The target is a NIPSNAP protein from Burkholderiales. Its binding site spans helices and neighbouring strands, with aromatic and aliphatic side chains set among charged ones. All structures and binding effects described here are computed predictions, not measurements.

Target sequence: MAIYELRTYSVVVGKMGEVTELYKSLGWPALAKHPQKLVGYFTGDIGAINEIIHLWKFDDDADRRSFWNGVFGDDQFMAFAKQLRPLLKHQENKLMLAAPWGPHP

The starting design, a helical minibinder of 89 residues: MSSEELREAREELREYAEIKREVEERMPPREAREYERMSREVEAEALGPRARRRYRAIVYAAAFGGGGMSEREAIRDLRELLRELRRER

Here is the predicted structure of the unmutated complex.
């Protein structure tokens, strides 16, 4: 059964520009080398504006664990992660299943 | 491994200690104690670059919510790594 992971990173006030550049220059190039599990990346617009929000879809929990182990074992990604971490104020992760109603990705 | 390589390896592992503490603060006391014990044992033995990379992956995955996916997953991954390190002794 497919599982979804929603990640919400709250960025330190004033750091969205720096975080954006880190994702463009280091983060995404590193992530793009790994299997395509990403549904989408989003940034806050109205409400909590200093946020990076991203949704992932995995075939099962083994697929999810394998994917993240690969990503966090990647030296290129880790160079990005070390720079990103002090720019984040808070992080939330949520594992979800598709609702038994309506469309899902 | 030279004495210089050992000092560099241990310095690298200490860098991860701050991130480890952040993960521990999110755990119930019993799980936090087990996580701390397992991570200290791994740190004492994970002196090669491959072992350090695996330890780093576990610690950072937990910190970015990967291990926070399940506190039990982080502890389980540390146990497995420790078993592998001890088998190689």
């Amino acid at each position: 059964m497919a599982i979804y992971e929603l990640r919400t990173y709250s960025v330190v006030v004033g750091k969205m520009g720096e975080v954006t550049e880190l994702y463009k220059s280091l983060g995404w190039p590193a992530l793009a080398k790994h299997p395509q599990k990403l549904v989408g990346y989003f940034t806050g617009d109205i409400g909590a504006i200093n946020e990076i929000i991203h949704l992932w879809k995995f075939d099962d929990d083994a697929d999810r664990r394998s994917f993240w182990n690969g990503v966090f074992g990647d030296d290129q990604f880790m160079a990005f992660a070390k720079q990103l971490r002090p720019l984040l104020k808070h992080q939330e992760n949520k594992l979800m299943l598709a609702a038994p109603w309506g469309p899902h990705p | 491994m030279s004495s210089e390589e050992l000092r560099e390896a241990r310095e690298e592992l200490r860098e991860y200690a701050e991130i480890k503490r952040e993960v521990e603060e999110r755990m119930p006391p019993r799980e936090a104690r087990e996580y701390e014990r397992m991570s200290r044992e791994v740190e004492a033995e994970a002196l090669g670059p491959r072992a350090r990379r695996r330890y780093r992956a576990i610690v950072y995955a937990a910190a970015f919510g990967g291990g926070g996916m399940s506190e039990r997953e982080a502890i389980r991954d540390l146990r497995e790594l420790l078993r592998e390190l001890r088998r190689e002794r």

At the start, binder helix 3 lays A57, Y60, A61 and F64 against target F72 and its surroundings. Helix 1 faces target K82 and R85, while helix 4 meets target R64, R65 and L95.

With G to S at position 65 and R to H at position 76, the binder's predicted hold on the target tightens. The loop serine, like the glycine, only grazes target Q91 and N93, and now brushes R7 too. In helix 4, histidine replaces a positive charge that sat close to target R65. Less repulsion is a plausible benefit, but neither change is tested alone. Both carry forward.

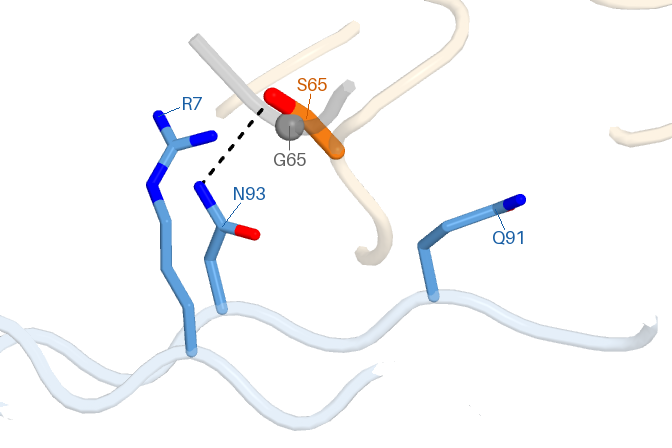
G to S at position 65, with the old side chain in gray, the new one in orange, and target R7, Q91 and N93 in blue. Here and below, any dashes link polar atoms that lie close in one sampled model; the text follows the consensus of the predictions, so the two can differ.

The next design combines A to S at position 57, S to N at position 65 and M to V at position 69: by prediction, a far worse binder. It has no reliable placement on the target. Binder A57 had rested on target F72, and binder M69 on target L95, so poorer nonpolar contact may be responsible, though the loop change could also contribute.

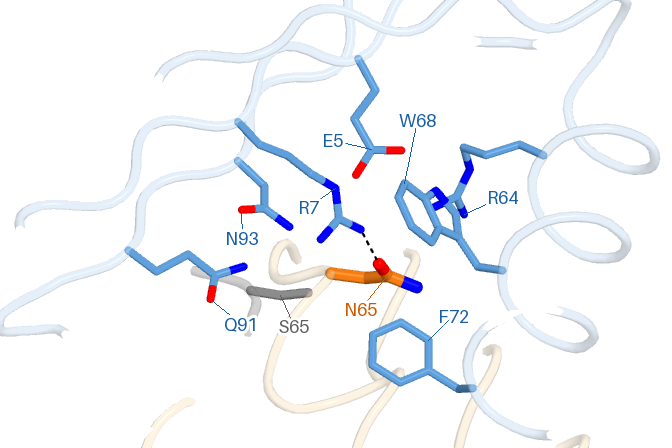
S to N at position 65, with target residues including R7, Q91 and N93.

Swapped into the best design so far, F to Y at position 64 sharply impairs predicted binding. The phenylalanine sits among target Y9, F72, A81, L84, R85 and L88, with a backbone hydrogen bond to R7. Tyrosine adds only a hydroxyl, yet the bound arrangement becomes uncertain, which suggests that this version of the binder does not readily accommodate it.

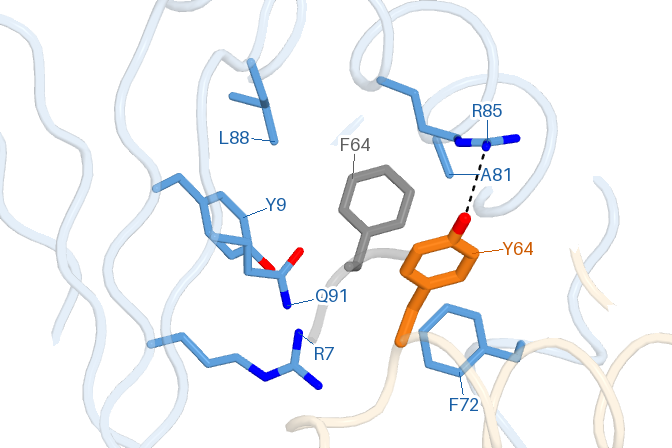
F to Y at position 64, among target Y9, F72, A81, R85 and L88.

With R to A at position 56 and D to K at position 77, the modelled hold loosens greatly. Binder R56 had formed a salt bridge with target D75 and lain against M78, whereas alanine hardly reaches that methionine. The lysine trades a salt bridge with target R65 for a hydrogen bond to target N69, and binder E73 loses its bridge to target R64. New contacts, including binder Y16 with target K82, apparently cannot replace the lost charge pairs.

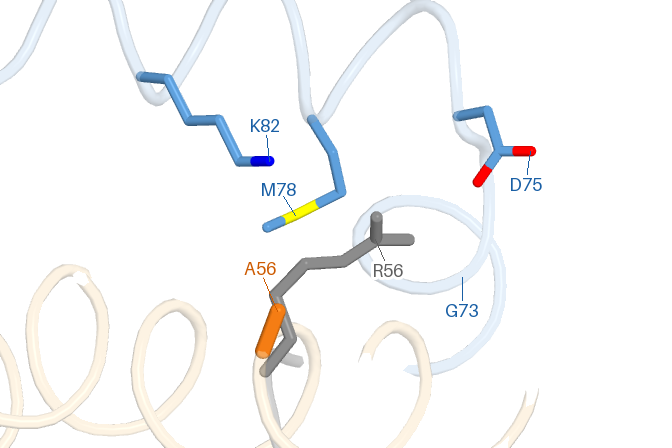
R to A at position 56, beside target G73, D75, M78 and K82.

A design with R to L at position 56 and E to I at position 73 is expected to be a much worse binder. The original side chains pair with target D75 and R64, respectively, and without them no convincing complex emerges. Leucine and isoleucine can pack but cannot form salt bridges, a likely handicap against these charged partners.

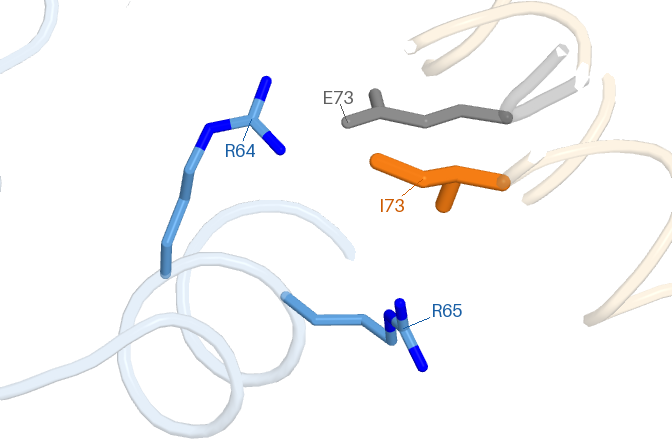
E to I at position 73, facing target R64 and R65.

Introduced into the best design so far, E to R at position 73 severely weakens computed binding. The glutamate lies near target D61, so a positive charge might seem attractive, but it also bridges to target R64 and rests on R65. With arginine the binder cannot be placed with any certainty, suggesting that the target's arginines matter more here than its aspartate.

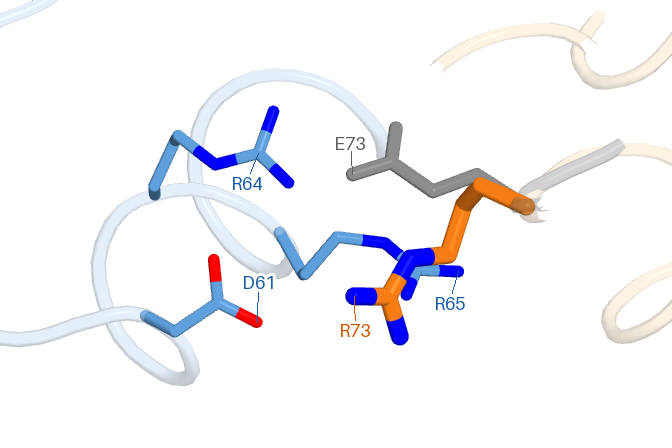
E to R at position 73, laid onto the earlier design's pose beside target D61, R64 and R65.

With E to R at position 22, the predicted grip becomes far looser. This helix 1 glutamate forms a salt bridge with target R85, and the variant finds no dependable binding position. Reversing the charge probably turns attraction into repulsion.

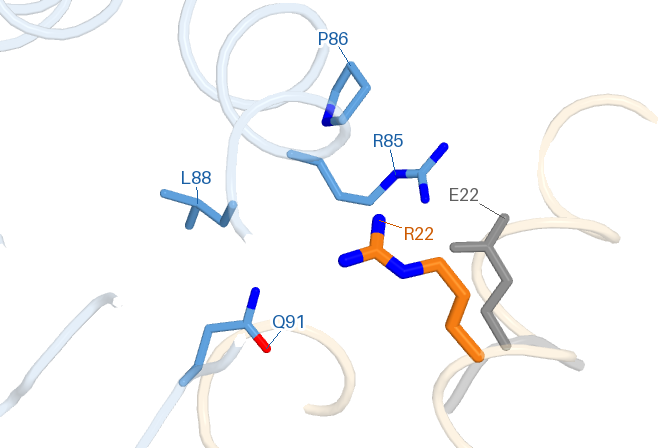
E to R at position 22, overlaid on the earlier design's pose with target R85, P86, L88 and Q91.

Next come E to R at position 22, F to Y at position 64 and E to D at position 73: a far worse binder, as modelled. No trustworthy complex is available to show the new contacts. The changes at 22 and 64 each fare badly alone in this background, and keeping a negative charge opposite target R64 does not rescue them.

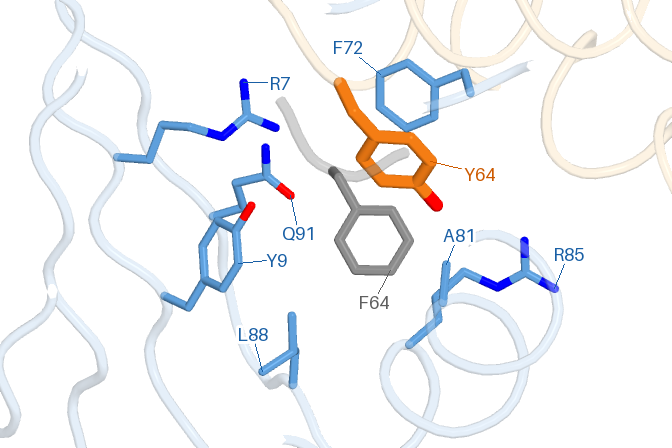
F to Y at position 64, with target residues including R7, Y9, F72 and R85.

Placed in the best design so far, I to Y at position 19 reduces predicted binding. Isoleucine leans on target R85, while the larger ring only skims K82 and R85. Binder R53 also loses its salt bridge to target D75, and the backbone hydrogen bond of binder F64 moves from target R7 to Q91. The ring seems to disturb the fit without adding useful packing of its own.

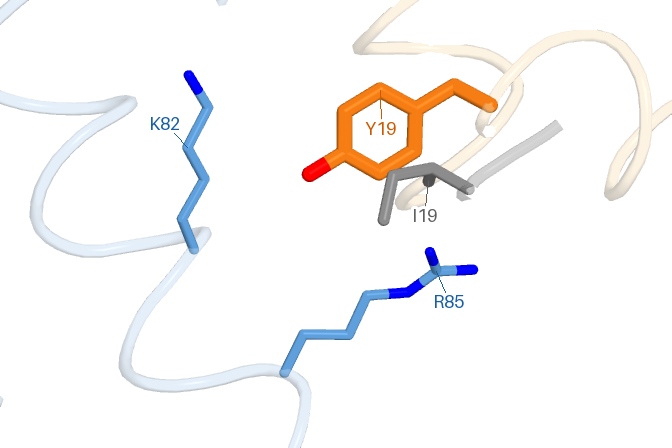
I to Y at position 19, near target K82 and R85.

With I to W at position 19 and S to D at position 65, the computed hold slackens greatly. Tryptophan lies against target K82 and R85. Aspartate gains a salt bridge to target R7 and a hydrogen bond to N93, but approaches the target's negative E5. Meanwhile binder F64 loses its backbone bond to target R7, binder R56 leaves target M78, and binder R26 nears target R85. These costs may outweigh the local gains.

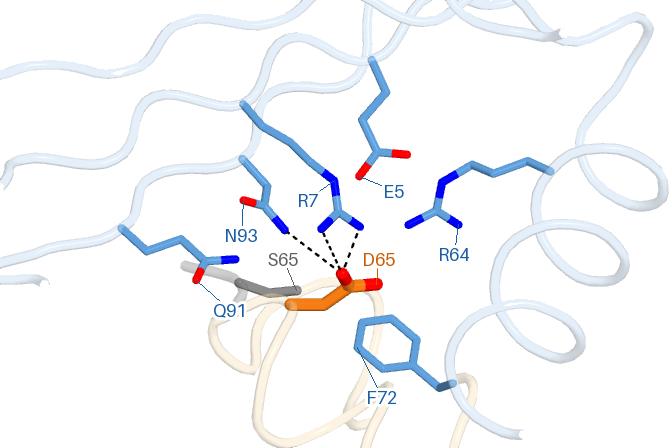
S to D at position 65, with target residues including E5, R7 and N93.

Combining E to D at position 15, R to M at position 53 and E to S at position 73 gives what is predicted to be a much poorer binder. The original residues form salt bridges with target K82, D75 and R64, respectively. Shortening the first and neutralizing the others leaves the docking unresolved, and the loss cannot be assigned to any one change.

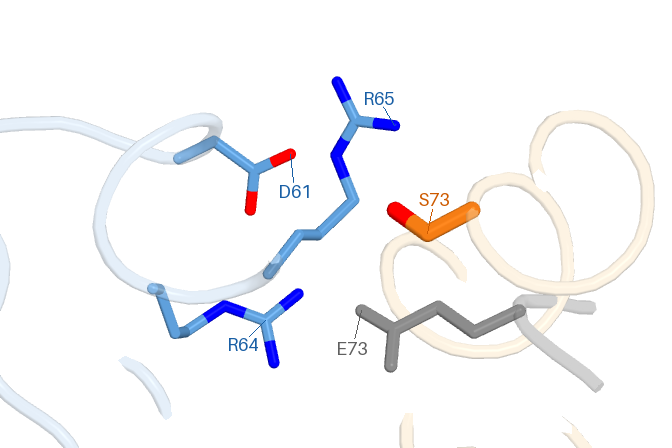
E to S at position 73, beside target D61, R64 and R65.

Swapped into the best design so far, I to P at position 19 strongly impairs modelled binding. Proline scarcely meets target R85, and although binder E18 picks up a salt bridge there, binder Y60 comes off target K82 and binder F64 off target Y9. Proline lacks the backbone amide hydrogen that a helix uses, so distortion of helix 1 is a reasonable guess.

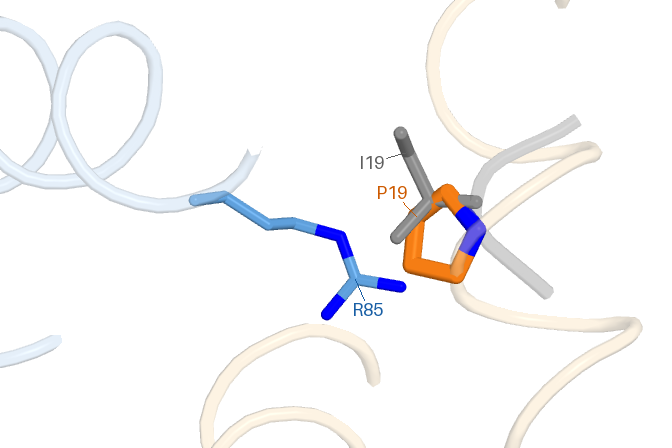
I to P at position 19, next to target R85.

With E to D at position 73 alone, the predicted hold loosens. Aspartate keeps the salt bridge to target R64, adds a bridge and a backbone hydrogen bond to target R65, and no longer sits close to target D61. These contacts look favorable and do not explain the result.

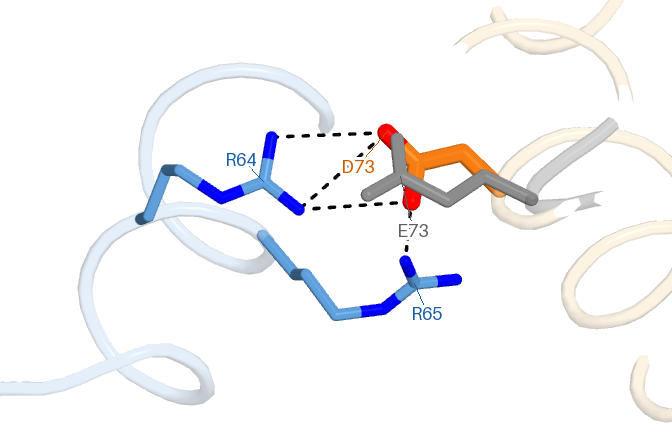
E to D at position 73, facing target R64 and R65.

Another design pairs E to L at position 22 with A to Y at position 61: computed to be a far worse binder. Leucine gives up the salt bridge to target R85. Where alanine met only target F72, tyrosine also reaches target R65 and W68 and hydrogen-bonds to R64. However, the binder shifts, parting its Y60 from target K82 and its F64 from target Y9. The lost charge, the bulky ring or both could be the cause.

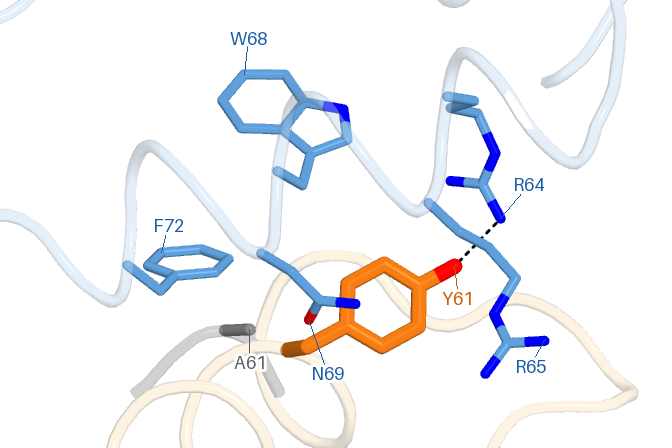
A to Y at position 61, among target R64, R65, W68, N69 and F72.

Introduced into the best design so far, A to I at position 61 boosts predicted binding. Isoleucine keeps alanine's contact with target F72 and extends to target W68 and N69, with no changes in contact elsewhere. A medium-sized nonpolar side chain appears to fill space that alanine leaves open. This change carries forward.

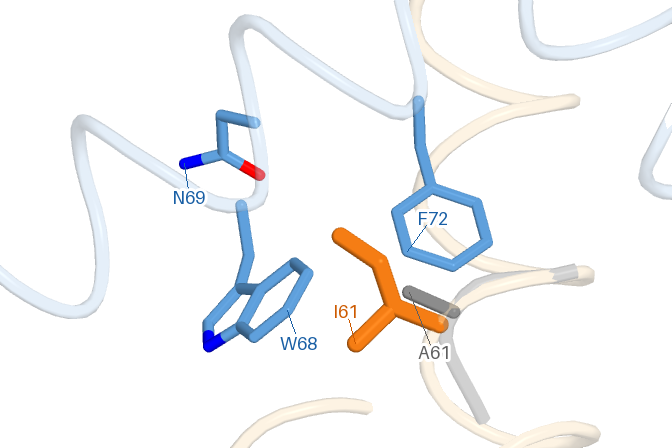
A to I at position 61, against target W68, N69 and F72.

With I to V at position 19, K to R at position 20 and F to Y at position 64, the modelled hold tightens. Valine still rests on target R85, and position 20 makes no lasting target contact before or after. Tyrosine preserves the phenylalanine's contacts and adds hydrogen bonds to the backbone of target A81 and R85. Since the same tyrosine fares badly in earlier designs, its effect seems to depend on context: perhaps binder I61 or the smaller V19 lets the hydroxyl settle. No single change can take the credit, and all three carry forward.

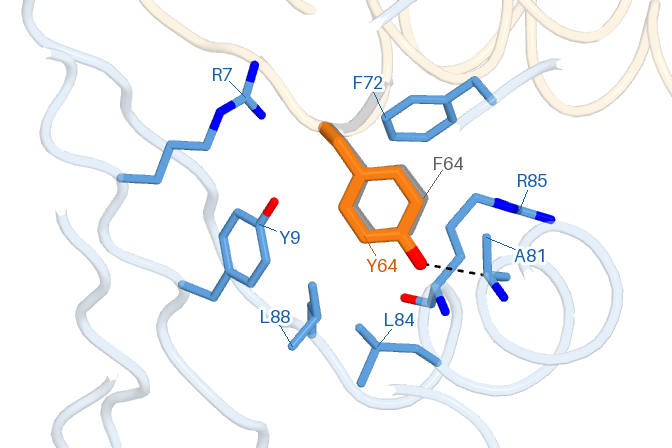
F to Y at position 64, surrounded by target R7, Y9, F72, A81, L84, R85 and L88.

A design with V to T at position 19, R to H at position 53 and Y to F at position 60 is expected to bind far less well. Its position on the target is uncertain. Beforehand, binder V19 meets target R85, binder R53 only brushes target G73 and D75, and binder Y60 covers target F72, M78, A81 and K82. Adding a hydroxyl at one packed position and removing one at another may matter, but the effects cannot be separated.

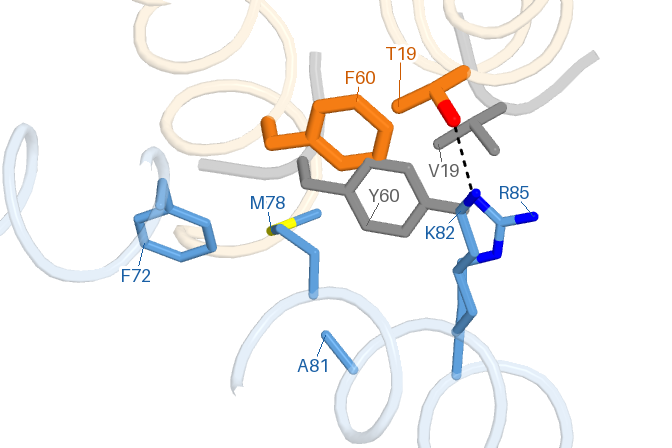
Y to F at position 60 and V to T at position 19, with target F72, M78, A81, K82 and R85.

Placed in the best design so far, A to R at position 63 greatly weakens computed binding. Alanine lightly touches target R85 and Q91, while arginine finds no stable partner. Despite new hydrogen bonds elsewhere, binder V19 loses its packing against target R85, as does binder Y60 against target A81. A long, positive side chain near target R85 may unsettle this region.

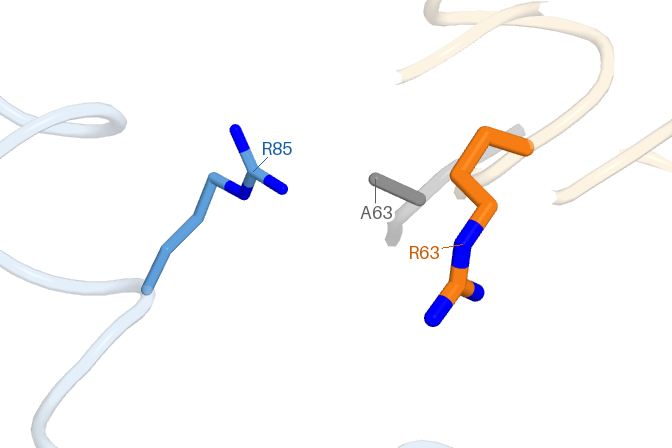
A to R at position 63, near target R85.

With E to R at position 15 and R to Q at position 53, the predicted hold loosens drastically. No well-defined complex results. Binder E15 had formed a salt bridge with target K82, whereas binder R53 made only glancing contact with target G73 and D75. The charge reversal is therefore the likelier cause, though it is not tested alone.

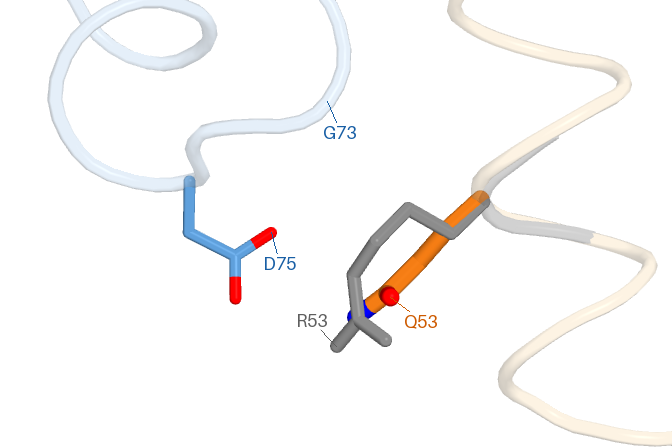
R to Q at position 53, laid onto the earlier design's pose beside target G73 and D75.

The best design overall carries I to V at position 19, K to R at position 20, A to I at position 61, F to Y at position 64, G to S at position 65 and R to H at position 76. It is predicted to bind far better than the start, and its interface is modelled with confidence.

Its sequence: MSSEELREAREELREYAEVRREVEERMPPREAREYERMSREVEAEALGPRARRRYRAIVYIAAYSGGGMSEREAIHDLRELLRELRRER

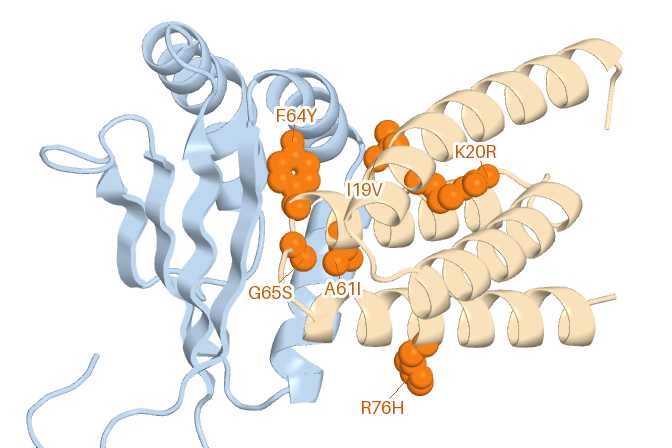
The whole final complex, with the target in pale blue, the binder in pale orange, and side chains that differ from the start as orange spheres.

Against this target, the predictions favor a largely nonpolar helix face centred on target F72. In this binder, that means a small A57, an aromatic Y60 reaching target M78 and K82, and an aromatic ring at position 64 between target Y9, F72 and L88. Isoleucine at position 61, reaching target W68 and N69, is the one improvement traced to a single change. Tyrosine at position 64 can hydrogen-bond to the target backbone, but does well only in the company of binder I61, V19 and R20, so these are best kept together. Position 19 suits a branched aliphatic residue, isoleucine or valine, against target R85.

Around that core, the predictions favor complementary charges: binder E15, E22, E73 and D77 opposite target K82, R85, R64 and R65, respectively, and binder R56 opposite target D75. At position 73, glutamate is preferred even to aspartate. Binder M69 supplies a further nonpolar contact with target L95. The predictions argue against removing or reversing the paired charges, placing arginine near target R85, or putting proline or a large ring at position 19. Added contacts also deserve caution, since several designs that gain them while losing established packing or salt bridges are expected to bind worse.